Researcher: The target is a dienelactone hydrolase domain-containing protein from Pentapetalae: MDKGFEDAKSVIEAIKAKGITAVGASGYCWGAKVVTELAKHGHIDAAVLCHPSFVTVDDIKAVKAPIAILGAEIDKMSPPELVKQFEEVLKSKPEVESFVKIFPGVAHGWTVRYNVEDEAAVKSAEEAHADTLEWFSKFIK

The starting antibody Fv is: VH: EVQLVESGGGLVQPGGSLRLSCAASGFTFSDYVMHWVRQATGKGLEWVSGIMPSGFITYPDSVKGRFTISRENAKNSLYLQMNSLRAGDTAVYYCAREAMFEFGQYWAMDVWGQGTTVTVSS VL: DIQMTQSPSTLSASVGDRVTITCRASQSISDYLAWYQQKPGKAPKLLIYKASTLESGVPSRFSGSGSGTEFTLTISSLQPDDFATYYCKQDLRGETFGQGTKVEIK

A model of the two together, with the target as the first chain:
Amino acid sequence: MDKGFEDAKSVIEAIKAKGITAVGASGYCWGAKVVTELAKHGHIDAAVLCHPSFVTVDDIKAVKAPIAILGAEIDKMSPPELVKQFEEVLKSKPEVESFVKIFPGVAHGWTVRYNVEDEAAVKSAEEAHADTLEWFSKFIK
Amino acid sequence: EVQLVESGGGLVQPGGSLRLSCAASGFTFSDYVMHWVRQATGKGLEWVSGIMPSGFITYPDSVKGRFTISRENAKNSLYLQMNSLRAGDTAVYYCAREAMFEFGQYWAMDVWGQGTTVTVSS
Amino acid sequence: DIQMTQSPSTLSASVGDRVTITCRASQSISDYLAWYQQKPGKAPKLLIYKASTLESGVPSRFSGSGSGTEFTLTISSLQPDDFATYYCKQDLRGETFGQGTKVEIK
Repeated sequence: MDKGFEDAKSVIEAIKAKGITAVGASGYCWGAKVVTELAKHGHIDAAVLCHPSFVTVDDIKAVKAPIAILGAEIDKMSPPELVKQFEEVLKSKPEVESFVKIFPGVAHGWTVRYNVEDEAAVKSAEEAHADTLEWFSKFIK
Repeated sequence: EVQLVESGGGLVQPGGSLRLSCAASGFTFSDYVMHWVRQATGKGLEWVSGIMPSGFITYPDSVKGRFTISRENAKNSLYLQMNSLRAGDTAVYYCAREAMFEFGQYWAMDVWGQGTTVTVSS
Repeated sequence: DIQMTQSPSTLSASVGDRVTITCRASQSISDYLAWYQQKPGKAPKLLIYKASTLESGVPSRFSGSGSGTEFTLTISSLQPDDFATYYCKQDLRGETFGQGTKVEIK
């Protein structure tokens, strides 16, 4: 976890040194923990978490950047009930823009591991991608 | 070697309380979902409660409100606080680790302890 | 509220027999099913996850199949070490074990 956070931080610093003024990050699975840590410490300007792992309610309480959370209906690490707790915490933080969506009929990892021959799986993954791009377009200009 | 060792079982009167412990070794405890599963003599396995690395807790309705699962990641320890015990809670209680497979898309209880016996009797 | 029903409850077999145990879910669980083996006085041992994937160290005479609501555990040639009770478990919503199938010496 700390190695991933430090590596991501170094990349962001290099990007900003080239004159980029805003940075968004999306994280998948354990990568969502890295993105959450970046958002807690002010290193990014928008965050998207997909089927997060190891992210806690206390982590979400500390987030400083606009954050979208895209959860799977079938997920042991971030089940819908936990994602709804994230949503409740975010609703109590008016200074942080947020968006929380639970995708029906999909499992942990659906955005990156799906059968390209399964139309429903492709559609669900594409919806998550579209939601991610829409979130970034709102905050990364 | 991966090990789970339960303790804290014993004889208790109906209405009483008991706290079970599970000591883990040989793996990074904080990365795993942990469970308690019980088995009454001559009966099948029954899931009691689960706790995620995040601390998020799940239980079946049958024990909700009476039992509290918890973990101390720094001590590699899992606990079950059992209150308002009934004769029907008499069982061997197993501590189980649940591993992730296929990038977290599948799970299974891959390591179990030997169990600790709880007897609720007047 | 997913219920798991195993059949048969008890099975008598001889060494070398092909043994088949079935497990039925009260609603579709896709392939979120595991099989466990338990010997008297011992903790359960994981055999199969994802309905058909063998856990490391499990002999190849064990196999699993099925998806949706119907699942099968097969032992192709029963060995003395295989006399035990077998449980299926779903983990789509919470954790639910079947009631068990005891495999006994005929």

Where do they meet?

Modeller: Mostly on target loops. K76 forms salt bridges with VH E98, VL D91 and VL E95. I74 lies against VL, while F54, M77, P79, R113 and helical E81, L82 and Q85 meet VH. Numbering is sequential along each chain, and residues without VH or VL are the target's. All structures and binding effects here are computed, not measured, and may be mistaken.

Researcher: Does VH W107H/VL D91R/VL E95V send binding up, down or leave it flat?

Modeller: Far down, as predicted, with no reliable pose. VH W107 in CDR-H3 rests against D75 and K76, and both CDR-L3 acids pair with K76. Shrinking the ring, removing the acids and adding a positive charge probably dismantles the lysine's pocket.

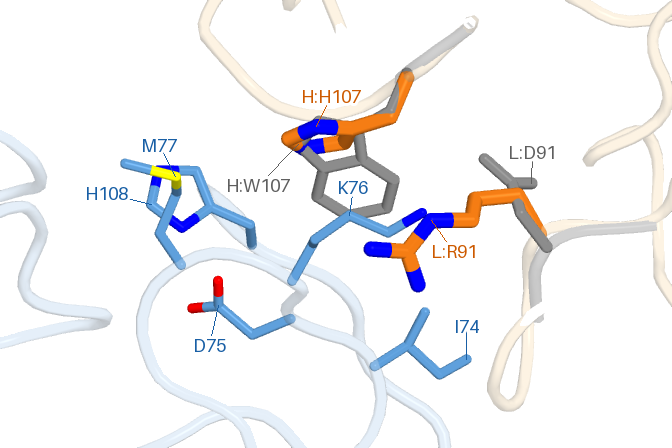
VH W107H/VL D91R overlaid on the earlier pose near D75 and K76, with old side chains gray, new ones orange and target residues blue. Throughout, dashed lines are the polar contacts of just the one model drawn; only those that persist from model to model count as bonds in the text.

Researcher: Would VH W107M bind more weakly than the parent sequence, or more strongly?

Modeller: More weakly, the prediction says, and the pose becomes uncertain. Methionine is hydrophobic, but probably cannot replace the broad ring against D75 and K76.

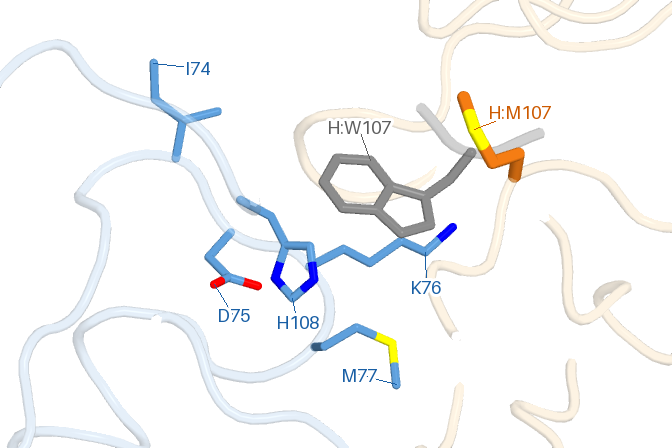
VH W107M near D75, K76 and M77.

Researcher: Is VH V33I tolerated without loss of affinity?

Modeller: Yes, and predicted affinity even improves. This CDR-H1 valine only grazes K76 and M77, whereas isoleucine packs against both, its extra carbon apparently filling a gap. VH W107 shifts from D75 to M77, which VH M100 leaves. This mutant becomes the parent sequence.

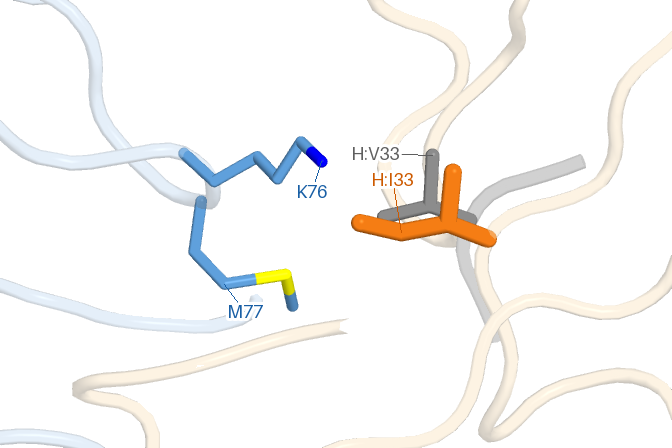
VH V33I beside K76 and M77.

Researcher: What does VH E102R/VL D91Y do to binding?

Modeller: Decline, predicted to be steep, with no dependable pose. VH E102 in CDR-H3 now only brushes R113, but arginine there could repel it. Tyrosine removes VL D91's salt bridge to K76. Either mutation could be responsible.

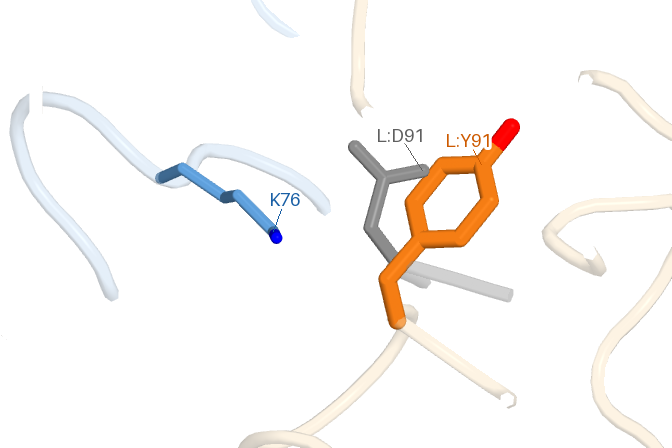
VL D91Y beside K76.

Researcher: Which direction does binding take with VL Y32L?

Modeller: Downward in the model. The CDR-L1 tyrosine lies against I74, which the smaller leucine hardly reaches. VH Q105 also loses its hydrogen bond to the H108 backbone, so the ring may support neighbouring contacts.

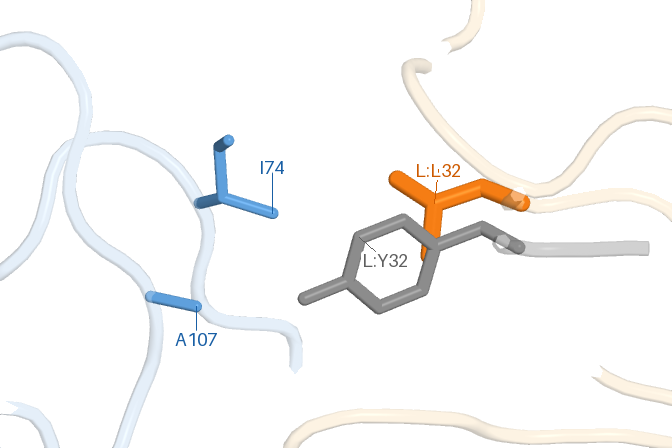
VL Y32L near I74 and A107.

Researcher: True or false: VL L92R changes binding very little.

Modeller: True, as predicted. Arginine in CDR-L3 keeps leucine's packing against I74 and adds a salt bridge to E73. The cost of shedding water from both charges may cancel that gain. The parent sequence stays.

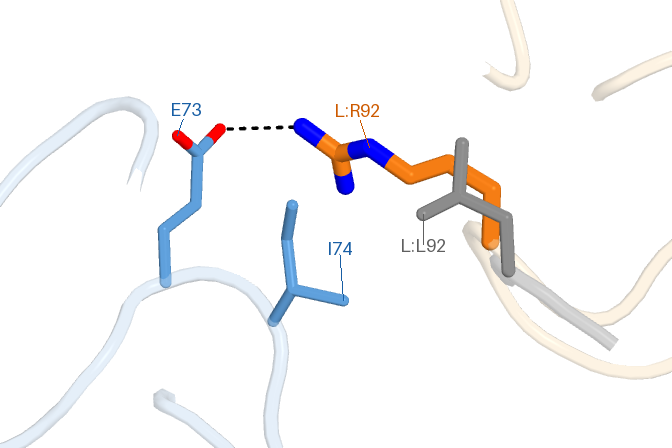
VL L92R beside E73 and I74.

Researcher: Up, down or flat for VH D31E/Q105E?

Modeller: Flat, by prediction. Either acid at VH 31 in CDR-H1 only skims F54. In CDR-H3, VH Q105E exchanges a hydrogen bond to the H108 backbone for packing against A107. Neither mutation is kept.

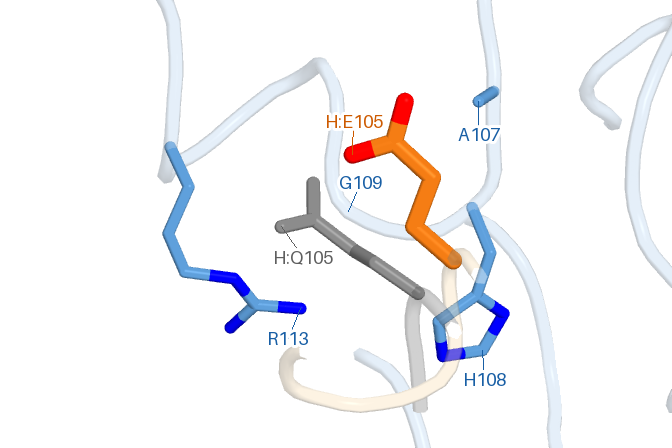
VH Q105E near A107, H108 and R113.

Researcher: Would VH F56E bind more weakly or more strongly?

Modeller: Much more weakly in the model, which finds no convincing pose. This CDR-H2 phenylalanine covers P79, E81 and L82. Glutamate likely loses that nonpolar packing while bringing a like charge toward E81.

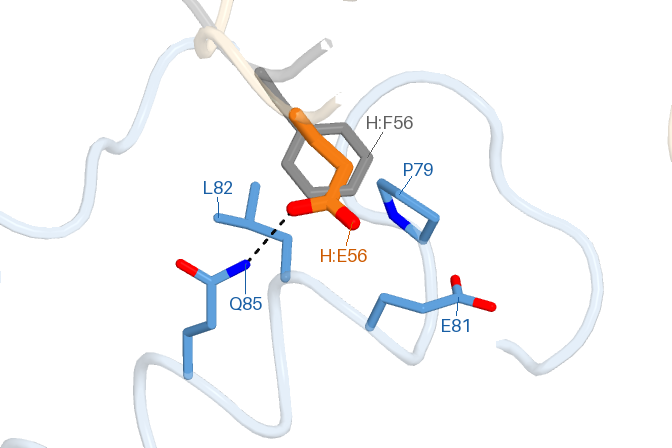
VH F56E near P79, E81 and L82.

Researcher: Is VH D31W/VH F56N/VL R93K tolerated?

Modeller: No, predicted affinity falls sharply and the pose is unresolved. Tryptophan adds bulk near F54, asparagine removes the ring over P79 and L82, and lysine alters a CDR-L3 residue paired with E73. The lost ring is a plausible cause, though not isolated here.

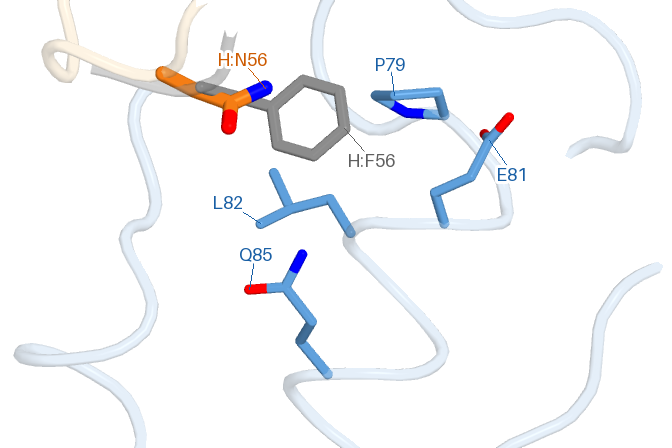
VH F56N near P79, E81 and L82.

Researcher: A verdict on the effect of VH M52F/F56Y/Q105D?

Modeller: Decline, a large one as modelled, without a trustworthy pose. VH M52 in CDR-H2 fits against K76, M77 and P79, where a rigid ring may crowd. Tyrosine adds a hydroxyl near the helix, and aspartate cannot donate glutamine's hydrogen bond to H108. Their effects cannot be separated.

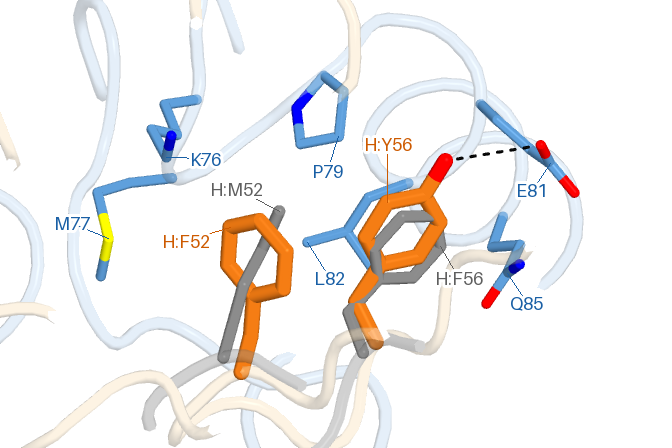
VH F56Y/M52F near K76, M77, P79 and L82.

Researcher: Which way does VH F56L/F103M move binding?

Modeller: Downward, by prediction. Leucine keeps P79 but loses E81 and L82. Methionine in CDR-H3 only brushes H108 and R113, whereas phenylalanine packs against R113. VH I33 also loses M77. Thinner packing overall is the likely explanation.

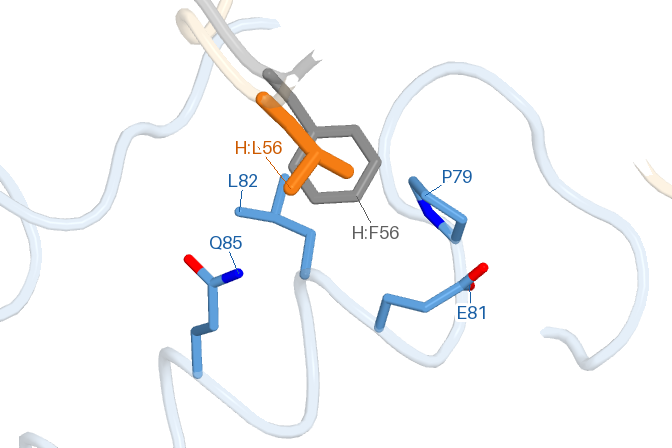
VH F56L near P79, E81 and L82.

Researcher: True or false: VH M52I/S54P/F103G makes little difference.

Modeller: False; predicted binding improves. Isoleucine retains M77 and P79 but releases K76. In CDR-H2, serine's glancing contacts give way to proline packed against target F54 and T56, possibly stiffening the loop too. Glycine gives up packing against R113, and VH Q105's backbone partner switches from H108 to R113. No single mutation can be credited, and all three enter the parent sequence.

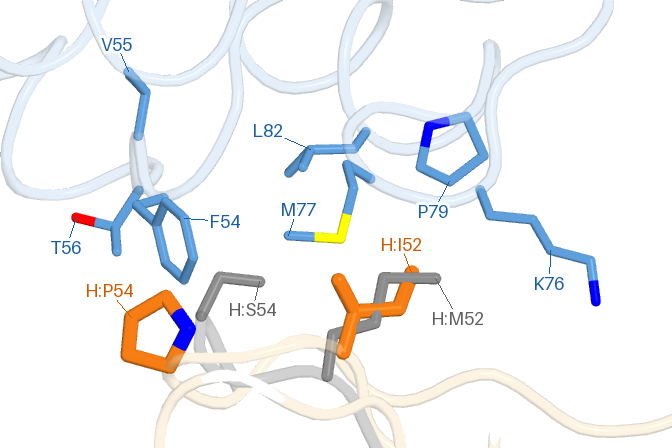
VH M52I/S54P near target F54, T56, M77 and P79.

Researcher: Up, down or flat for VH P53W/VH Q105E/VL D91Y?

Modeller: Far down in the prediction, with no settled pose. Tryptophan may overfill the CDR-H2 proline's place against F54 and M77. Glutamate replaces the amide bonded to the R113 backbone, and tyrosine again removes a charge partner of K76.

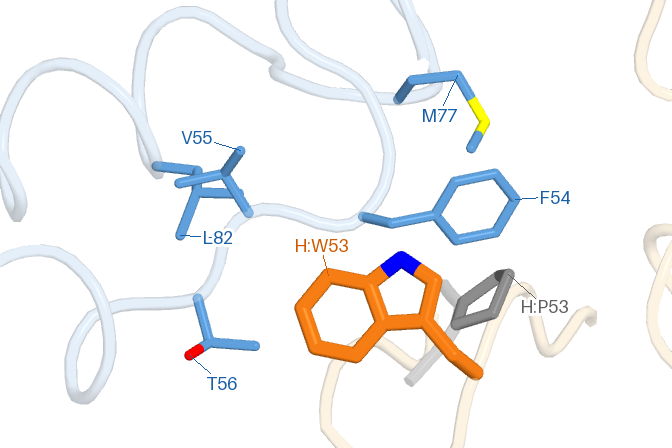
VH P53W near F54 and M77.

Researcher: Would VH G55S/VL L92R bind more weakly or more strongly?

Modeller: More strongly, the model suggests. Arginine again pairs with E73 while keeping I74. Neither glycine nor serine at VH 55 in CDR-H2 touches the target consistently. VH E98 gains packing against K76, and VH F56 loses P79. Since VL L92R alone makes little difference on an earlier parent sequence, the contacts don't settle why this pair helps. Both carry forward.

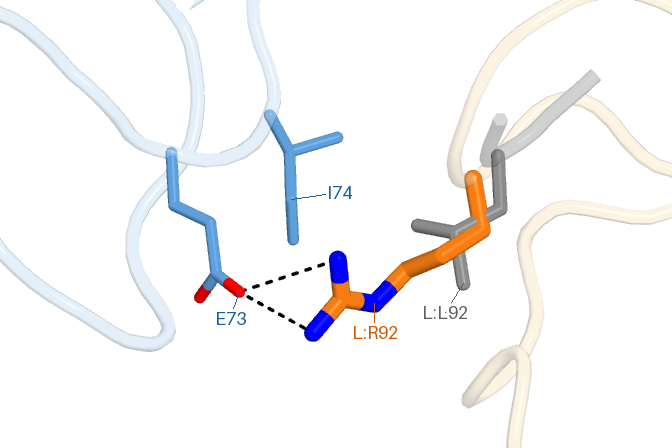
VL L92R beside E73 and I74.

Researcher: Is VH I33H/P53V/F56L tolerated?

Modeller: No, the predicted loss is large and no pose is credible. Histidine brings polarity against K76 and M77, valine replaces the proline against F54 and M77, and leucine removes the ring on E81, L82 and Q85. Together they probably disrupt the nonpolar fit.

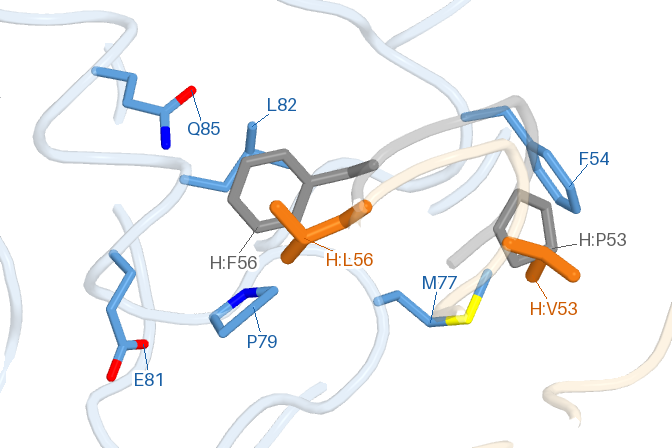
VH F56L/P53V near F54, M77, L82 and Q85.

Researcher: What change in binding comes with VH Q105T?

Modeller: None, or nearly none, is predicted. Glutamine packs against A107 and bonds to the R113 backbone. Threonine bonds to the H108 backbone instead, while the VH G103 backbone bonds to R113, apparently an even trade. The parent sequence keeps glutamine.

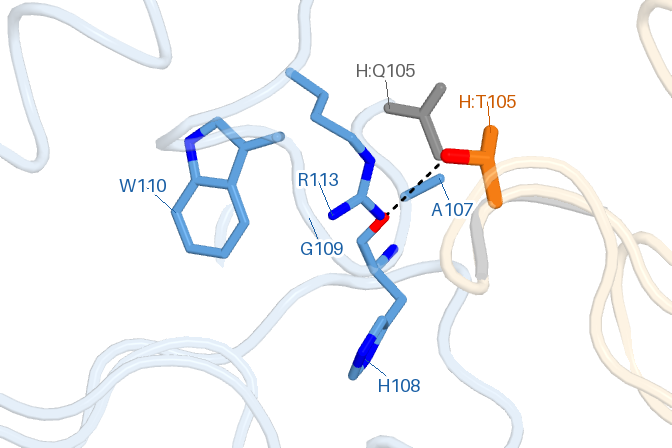
VH Q105T near A107, H108 and R113.

Researcher: Which direction does binding take with VH F56L alone?

Modeller: Downward, as computed. Leucine touches P79 and L82 but loses phenylalanine's contacts with E81 and Q85, while VH I52 picks up K76. Hydrophobicity alone seems insufficient without the ring's breadth.

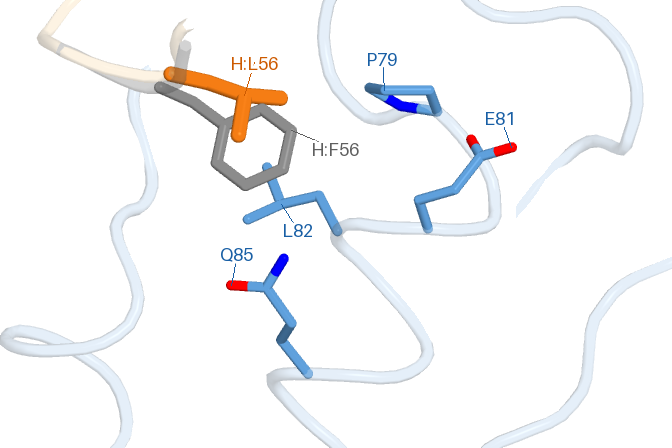
VH F56L near P79, E81, L82 and Q85.

Researcher: Which design comes out best overall?

Modeller: The one carrying VH V33I/M52I/S54P/G55S/F103G and VL L92R, predicted to bind far better than the start, with a confidently modelled interface: VH: EVQLVESGGGLVQPGGSLRLSCAASGFTFSDYIMHWVRQATGKGLEWVSGIIPPSFITYPDSVKGRFTISRENAKNSLYLQMNSLRAGDTAVYYCAREAMFEGGQYWAMDVWGQGTTVTVSS VL: DIQMTQSPSTLSASVGDRVTITCRASQSISDYLAWYQQKPGKAPKLLIYKASTLESGVPSRFSGSGSGTEFTLTISSLQPDDFATYYCKQDRRGETFGQGTKVEIK

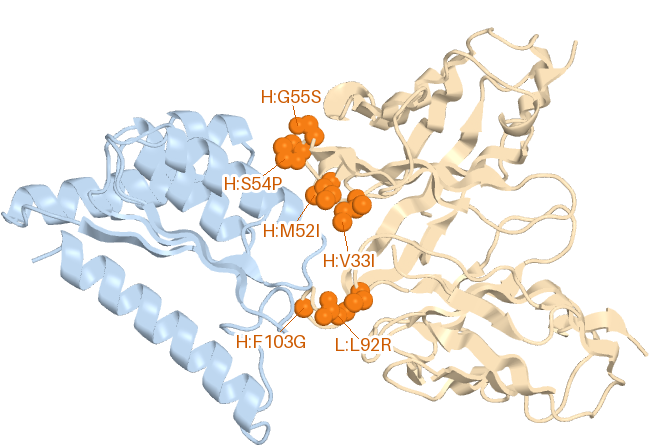
The final complex, with the target pale blue, the binder pale orange and side chains that differ from the start as orange spheres.

Researcher: What does this target want from a binder?

Modeller: The predictions favor surrounding K76 with acids at VH 98, VL 91 and VL 95, plus tryptophan at VH 107. They favor compact nonpolar residues over F54, T56, M77 and P79: isoleucines at VH 33 and 52 and prolines at VH 53 and 54, with the gains at VH 52 and 54 seen only in combination. Phenylalanine at VH 56 suits the helix, and tyrosine at VL 32 suits I74. Arginine at VL 92 reaches E73 but is no proven gain alone, and VH 105 accepts several polar residues.

They disfavor replacing the rings at VH 56, VH 107 and VL 32 with smaller or charged side chains. Judging only from combined mutations, it also seems best to avoid stripping the acids around K76 or forcing bulky aromatics into VH 52 and 53.